# Minibinder designs against the ribonuclease VapC from Actinomycetes

Target sequence: MIYMDTSALVTWMTRRSHWGALDAFLQERATEPLATSTLGFVETVRTLDLMGHFPKAMEDLDARITEILLTREVRDAAALLVGRLRTLDAIHVASALSLRDDLTAVVTYDRRMLETARAEGLSAHAPGMAD

Starting binder sequence: NRKKEIIKRKIDELDDFLDKLEDKYEGVNWLAYAAVDEAQEILKKGGRLTKEDKEFAYNLFKIGAPDASEEDKQKFRDLLDDLYNAQ

Here is the predicted structure of the unmutated complex.
Amino acid sequence: MIYMDTSALVTWMTRRSHWGALDAFLQERATEPLATSTLGFVETVRTLDLMGHFPKAMEDLDARITEILLTREVRDAAALLVGRLRTLDAIHVASALSLRDDLTAVVTYDRRMLETARAEGLSAHAPGMAD
Amino acid sequence: NRKKEIIKRKIDELDDFLDKLEDKYEGVNWLAYAAVDEAQEILKKGGRLTKEDKEFAYNLFKIGAPDASEEDKQKFRDLLDDLYNAQ
Repeated sequence: MIYMDTSALVTWMTRRSHWGALDAFLQERATEPLATSTLGFVETVRTLDLMGHFPKAMEDLDARITEILLTREVRDAAALLVGRLRTLDAIHVASALSLRDDLTAVVTYDRRMLETARAEGLSAHAPGMAD
Repeated sequence: NRKKEIIKRKIDELDDFLDKLEDKYEGVNWLAYAAVDEAQEILKKGGRLTKEDKEFAYNLFKIGAPDASEEDKQKFRDLLDDLYNAQ
């Protein structure tokens, strides 16, 4: 499974900036389901609403993206990370880690999240982004 | 070439300003940086920034730095204008 945070989902849904590189990355891995957390879901819908022109944002996400629920296991793992990570970053990282061996990649265009995920041992990518 | 160096310097000024805002405001997020990345990607592909591109980038900044003062918002807009005029 490929975990996509809010920045990756917004890039995917808006078809802007690095969308072409993101699409190529995902097509190379076309058999892998896409996942995000409940946080990623809510934040993406909110962000698309603020940008405008995405009236079906929630419906489109539901059809295309697997939601990782904020279970007690995810919550407890995130709580152990908040001393080192910002709370929202900890939830994304804990949600991705909960996939265990099913996780093959993390995709983010948030530079702080990219560094944080790599520091936690995740295979994090920002297709087409410099730096 | 001279134009590419000026554009790179204006992009660096925008990034440096956003780094300062991130230190100043807790709510600065990835959308503020995406505003600069959007403009940079257009220019890297040999395109030109339109007035619509500038307004889009400013709107992304406002969403990404919601707590920024009116002074800081104007500073970001001024730096965007400098980039637009340097192309």

Every structure and binding outcome described here was computed, and none was measured.

## The binder's helices and the target surface

The first design made the edit Lys44Val in helix 2 of the binder. The starting binder could not be placed reliably on the target, so Lys44 had no identifiable partner. The thing to know about Lys44Val was that it weakened the predicted interaction. The placement remained uncertain, leaving no contacts to explain the result, and the starting sequence stayed as the template, the best design so far.

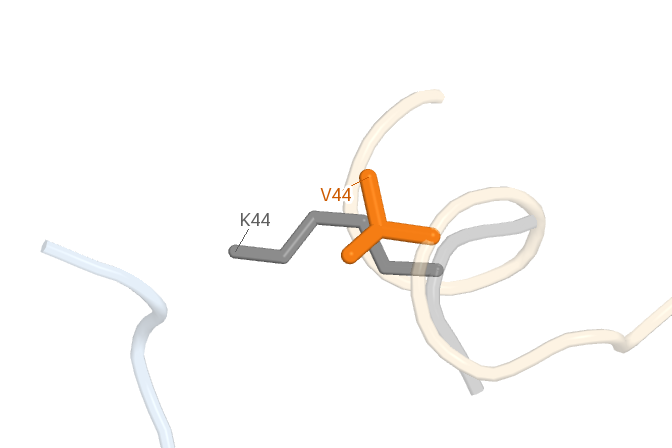
Lys44Val, with the old binder laid onto the new pose and no target residue near enough to draw; close-ups show the old side chain in gray, the new one in orange and target residues in blue. Each close-up shows one of several predicted models, with close polar atoms joined by dashes; only those that persist from model to model count as bonds in the text.

Leu14Met + Glu38Asp changed one residue each in binder helices 1 and 2, neither of which had a known partner. Once the binder acquired this pair, the complex was predicted to be more stable. Asp38 formed a salt bridge with target Arg16, while Met14 had no consistent contact. Aspartate carries the charge of glutamate on a shorter, less flexible arm, which may have suited that arginine, although the two edits could not be separated. Both entered the template.

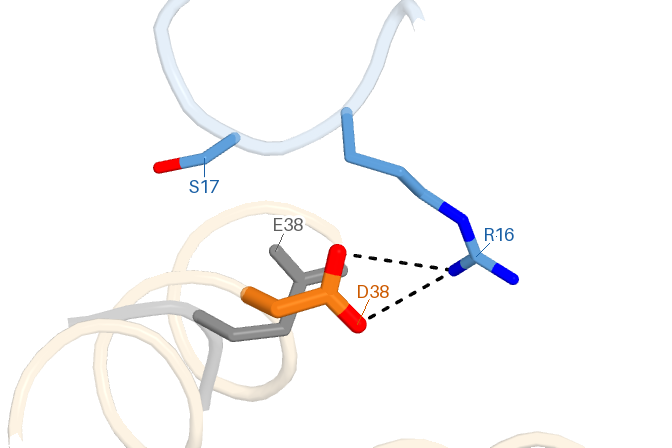
Glu38Asp, shown with target Arg16 and Ser17.

Asn59Lys, in binder helix 3, replaced a residue that only grazed target Leu50 and Met51. Under this edit, predicted binding was far better. Lys59 lay against target Met51 and hydrogen-bonded to its backbone. Lysine can do both jobs, since it has a long nonpolar stem and a hydrogen-bond donor at the tip. The partners of target Arg16 also changed: binder Asp53 and Phe56 let go, Trp30 settled against it, and Asp37 formed a salt bridge with it along with a hydrogen bond to target His18. The longer side chain probably favored a better seating of the whole binder. Lys59 was carried forward.

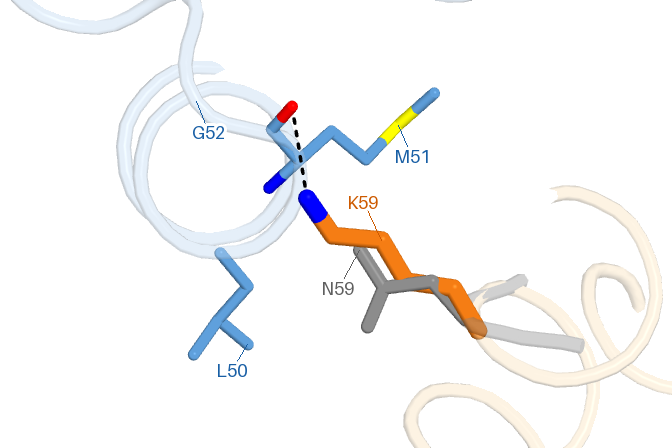
Asn59Lys, shown with target Leu50, Met51 and Gly52.

Asp15Tyr + Gln40Glu altered residues in binder helices 1 and 2 that had no lasting contact with the target. With these edits adopted, the target was expected to be held more tightly. Neither new side chain made a consistent contact either, so the interface did not account for the gain. Both edits joined the template.

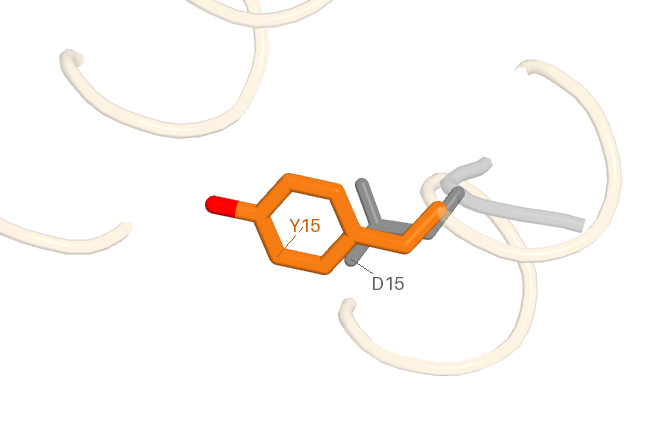
Asp15Tyr, with no target residue close enough to be drawn.

## Binder helix 2 and the loop leading into it

Glu41Ser shortened a helix 2 side chain that rested against target Ser17 and His18. This edit turned out to weaken the modelled interaction. Ser41 only brushed target Ser17 and no longer reached His18. Serine was probably too short to cover this target loop, and it also gave up a negative charge near the region around target Arg16. The template kept Glu41.

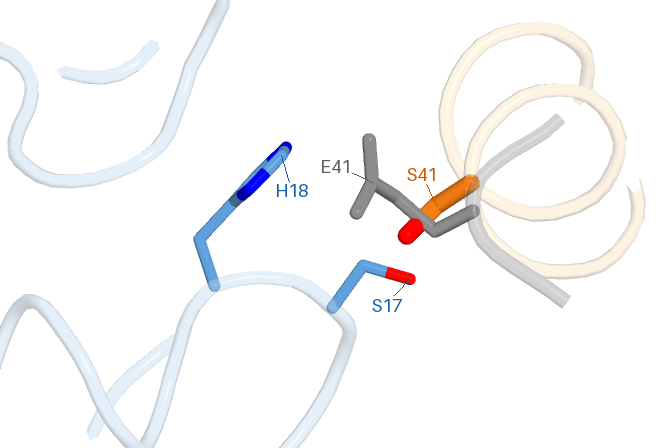
Glu41Ser, shown with target Ser17 and His18.

Trp30Phe + Leu31Tyr changed adjacent residues of helix 2. Trp30 had nestled against target Ser7, Val10, Arg16 and Asp110, while Leu31 lightly touched target Thr47 and Met51. With the binder carrying both edits, the computed complex was much less stable. Phe30 retained target Ser7, Arg16 and Asp110 and reached Tyr109, but lost Val10. Tyr31 now pressed on target Val10 and Thr47. Farther off, binder Asp37 and Glu41 stopped resting on target His18, and Lys59 came away from target Met51. Redistributing the aromatic bulk seemed to have unsettled both flanks of the interface, though this design could not show which edit was responsible. Neither was kept.

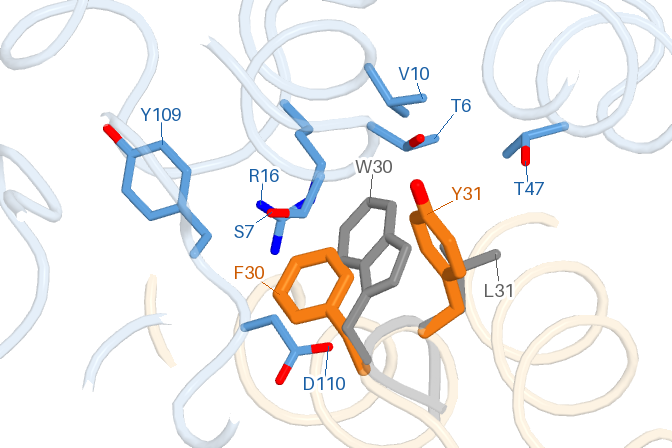
Trp30Phe + Leu31Tyr, shown with target Thr6, Ser7, Val10, Arg16, Thr47, Tyr109 and Asp110.

Asn1Ser changed the binder's first residue, which had no regular partner on the target. Under Asn1Ser, predicted binding was essentially unaffected. Ser1 also stayed out of the interface, as seemed reasonable for an exchange of small polar residues at a chain end. The template was left as it was.

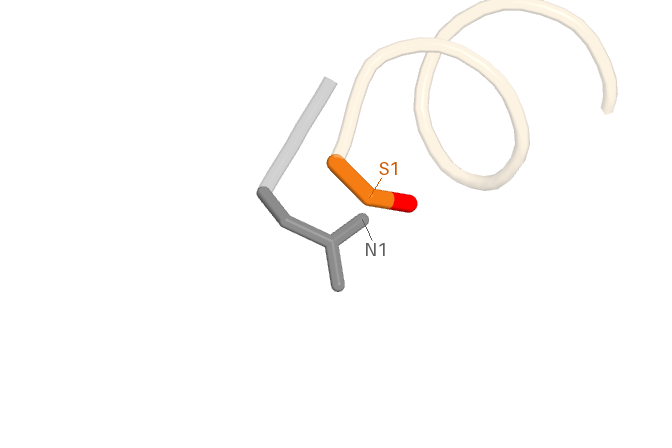
Asn1Ser, with no target residue close enough to be drawn.

Val28Phe + Glu41Ser combined an edit in the loop before helix 2 with the serine tried earlier. Val28 had skimmed target Arg86 and Arg112, and Glu41 had lain against target Ser17 and His18. When this pair was adopted, the model had the target held far more weakly. Phe28 made no consistent contact, Ser41 again only brushed target Ser17, and binder Leu31 leaned onto target Thr47. The loss was larger than with Glu41Ser alone, suggesting that the bulky ring added a cost of its own. The template did not change.

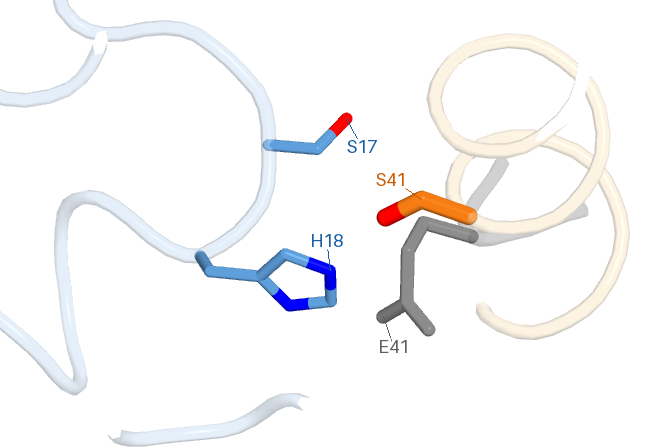
Glu41Ser from the Val28Phe + Glu41Ser design, shown with target Ser17 and His18.

Val28Phe + Gly46Ile again replaced the valine beside target Arg86 and Arg112, this time along with a binder loop glycine that had no steady partner. The main point about this pair was that it greatly weakened the predicted interaction. Neither new residue engaged the target. Binder Asp37 lost its salt bridge with target Arg16, and binder Phe56 moved against that arginine. Glycine permits backbone turns that a branched isoleucine resists, so either loop edit might have distorted the binder. Both were dropped.

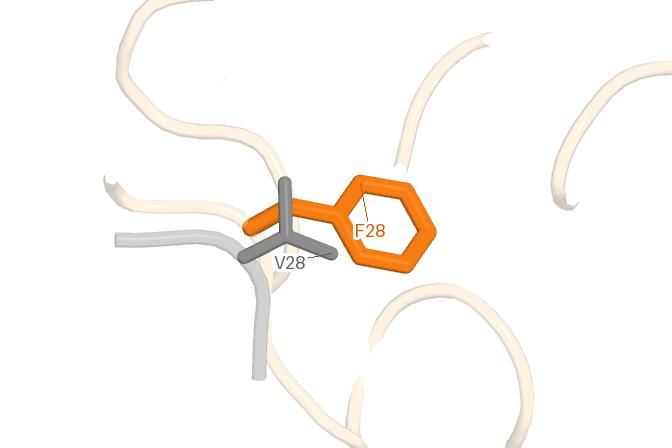
Val28Phe from the Val28Phe + Gly46Ile design, with no target residue close enough to be drawn.

Leu31Phe enlarged the helix 2 residue that made glancing contact with target Thr47 and Met51. Once the binder had this edit, the complex was predicted to be far less stable. Phe31 sat against target Thr6, Val10 and Thr47. Binder Trp30 added a contact with target Tyr109 and a hydrogen bond to its backbone, and binder Glu22 formed a salt bridge with target Arg86. However, Lys59 left target Met51, just as it had in the design containing Tyr31. A ring at position 31 probably wedged helix 3 away from its patch, and the new contacts did not compensate. Leu31 stayed.

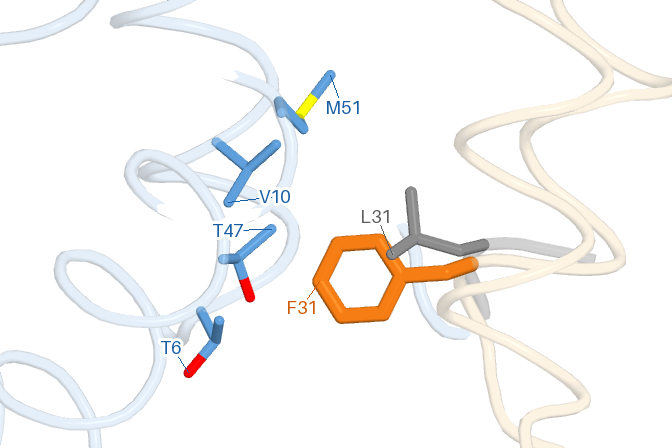
Leu31Phe, shown with target Thr6, Val10, Thr47 and Met51.

## Binder helix 3 and the rest of the binding face

Trp30Arg + Lys59Arg replaced the tryptophan lying on target Ser7, Val10, Arg16 and Asp110, together with the lysine lying on target Met51. Under these edits, modelled binding was far worse. The binder could no longer be positioned with confidence, so no new contacts could be trusted. Arg30 would have traded a broad ring for a positive charge near target Arg16, a plausible source of repulsion, but Arg59 might also have contributed. The template retained Trp30 and Lys59.

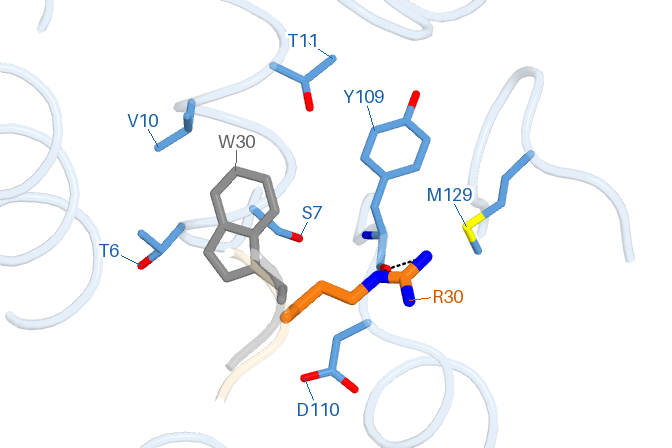
Trp30Arg, shown with nearby target residues including Ser7, Val10, Tyr109 and Asp110.

Asp38Asn + Lys59Met removed a charge from each of two binder helices. Asp38 had formed a salt bridge with target Arg16 and a hydrogen bond with target Ser17, while Lys59 had rested on target Met51. With the pair in place, the target was expected to be held much more weakly. Again, no dependable binding position emerged. Asparagine cannot form a salt bridge, and methionine mimics the stem of lysine without its polar tip, so either loss could have mattered. Neither edit was carried forward.

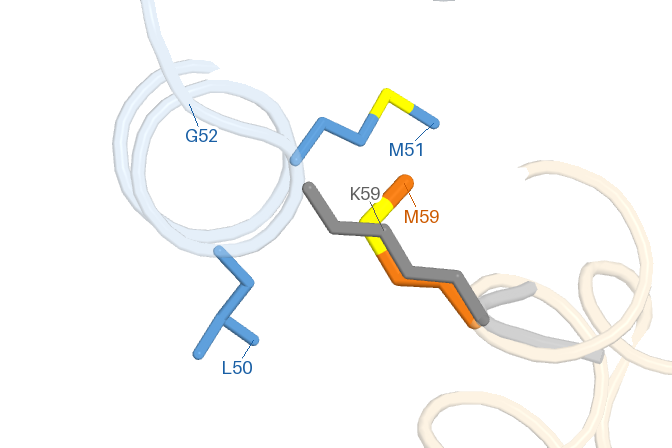
Lys59Met, shown with target Leu50, Met51 and Gly52.

Tyr33Gln + Leu60Phe changed a helix 2 residue with no persistent contact and a helix 3 residue that sat against target Met51. What mattered about this combination was that it weakened the computed interaction. Gln33 grazed target Arg111, and Phe60 stayed on target Met51, but binder Ile63 lost its contact with that methionine. The larger ring may have crowded out its neighbor, although an effect of Gln33 could not be excluded. The template was unchanged.

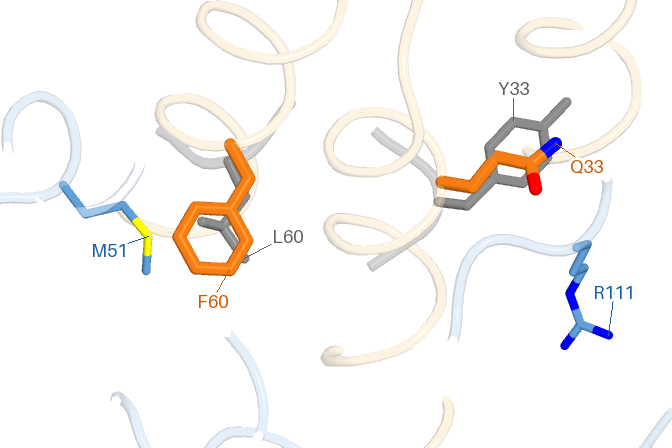
Tyr33Gln + Leu60Phe, shown with target Met51 and Arg111.

Asp19Gln + Val28Glu replaced a helix 1 residue that had no regular partner and the loop valine that skimmed target Arg86 and Arg112. When the binder took on both edits, the predicted complex was far less stable. Neither new residue made a lasting contact. A glutamate near arginines might have looked promising, yet no salt bridge appeared, and the contacts did little to explain so large a loss. Both edits were set aside.

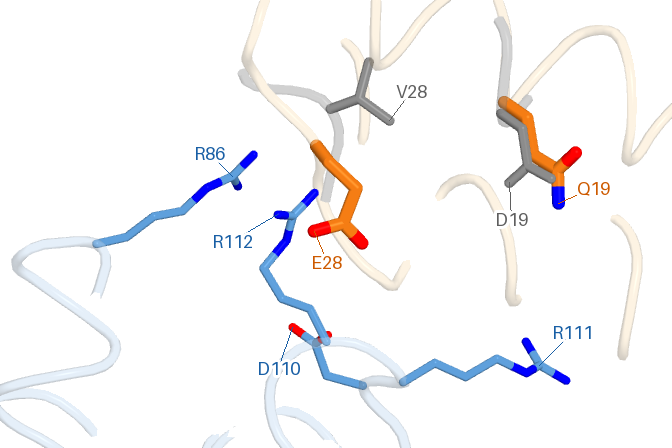
Asp19Gln + Val28Glu, shown with target Arg86, Asp110, Arg111 and Arg112.

Trp30Phe was then made alone, at the residue spanning target Ser7, Val10, Arg16 and Asp110. Under this single edit, predicted binding was much worse. Phe30 kept target Ser7, Val10 and Asp110 but lost Arg16. Binder Leu31 moved onto target Thr47, while Lys59 and Ile63 both came off target Met51. Phe30 had held target Arg16 and lost Val10 when paired with Tyr31, so the smaller ring seemed unable to cover both at once as tryptophan did. The template kept Trp30.

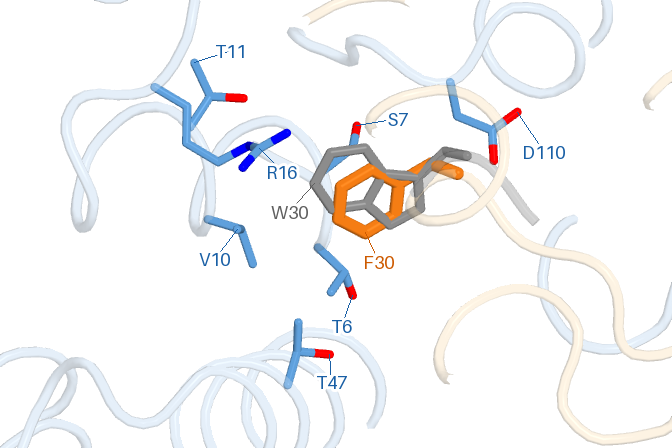
Trp30Phe, shown with target residues including Ser7, Val10, Arg16, Thr47 and Asp110.

Val28Gln + Lys59Tyr replaced the valine near target Arg86 and Arg112 and the lysine on target Met51. With these edits adopted, the target was predicted to be held far more weakly. Gln28 found no steady partner, and Tyr59 hydrogen-bonded to the backbone of target Leu50 instead of lying on Met51. The binder shifted on the target, and Ile63 also lost target Met51. A rigid ring may have been a poor substitute for lysine's flexible stem, but the effect could not be separated from that of Gln28. Neither edit was retained.

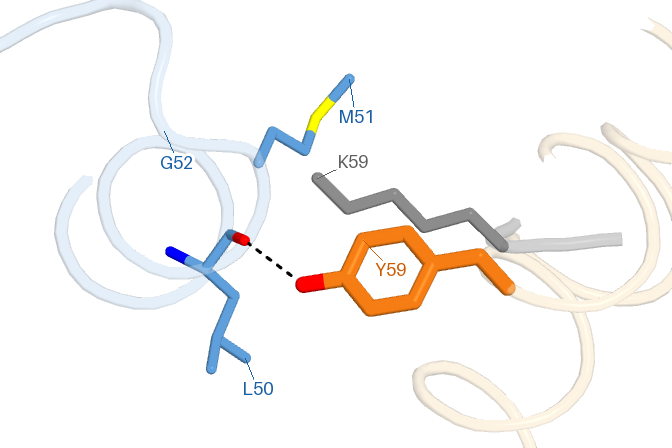
Lys59Tyr, shown with target Leu50, Met51 and Gly52.

Asp19Gln + Ile63Phe changed the helix 1 aspartate, which lacked a consistent contact, and the helix 3 isoleucine, which covered target Leu50 and Met51. The pair proved to weaken the modelled interaction greatly. Gln19 stayed out of contact, and Phe63 lay on target Leu50 only. Binder Lys59 left target Met51 for a hydrogen bond to the backbone of target Leu50, and Leu31 settled on target Thr47. Poorer coverage of the methionine was a likely cause, though Gln19 was never tested alone. The template stood.

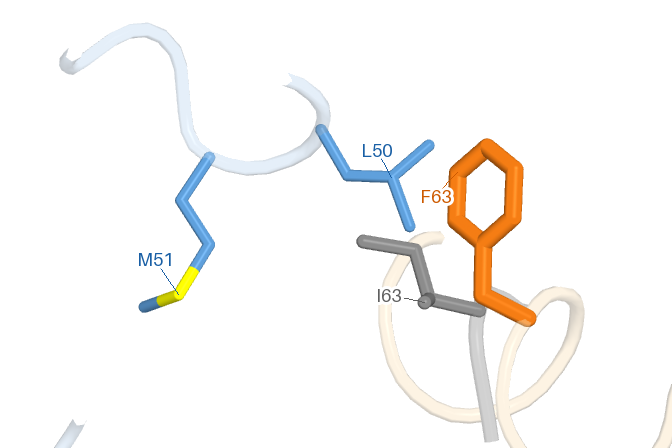
Ile63Phe, shown with target Leu50 and Met51.

## The assembled interface

The best design overall carried Leu14Met + Asp15Tyr + Glu38Asp + Gln40Glu + Asn59Lys. It was predicted to bind far better than the starting binder, and its interface was modelled with confidence.

Final binder sequence: NRKKEIIKRKIDEMYDFLDKLEDKYEGVNWLAYAAVDDAEEILKKGGRLTKEDKEFAYKLFKIGAPDASEEDKQKFRDLLDDLYNAQ

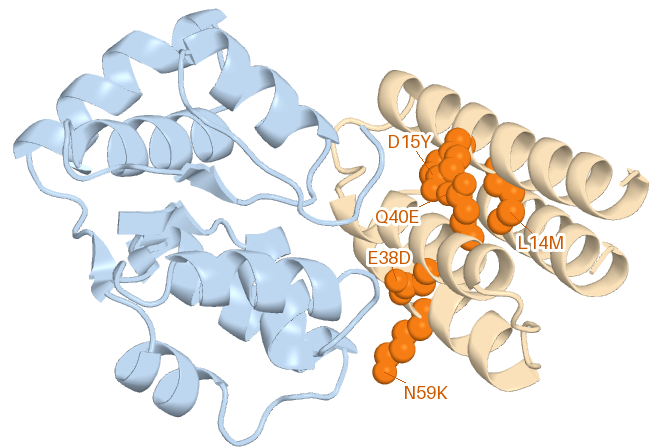
The whole final complex, with the target in pale blue, the binder in pale orange and side chains that differ from the start as orange spheres.

The predictions favored a binder that held the target's Arg16 loop and its Leu50–Met51 patch together. Between them, binder position 30 needed the broad ring of tryptophan, spanning target Ser7, Val10, Arg16 and Asp110. Along the loop, the favored side chains were acidic. Binder Asp37 and Asp38 formed salt bridges with target Arg16 and hydrogen-bonded to target His18 and Ser17 respectively, while Glu41 had the length to cover both of those residues. Binder Glu22 added a salt bridge with target Arg112.

On the nonpolar patch, the predictions favored aliphatic surface: the stem of binder Lys59 and Leu60 on target Met51, and Ile63 on both target Leu50 and Met51. A modest leucine at binder position 31 appeared to leave room for this arrangement.

The predictions argued against shrinking binder Trp30 or Glu41 and against an aromatic ring at position 31. Rings at binder positions 59, 60 and 63, removal of the charge on Asp38 and replacement of Val28 also accompanied weaker predicted binding, although each was seen only alongside another edit. New contacts elsewhere did not pay off in any design that gave up part of its hold on target Met51.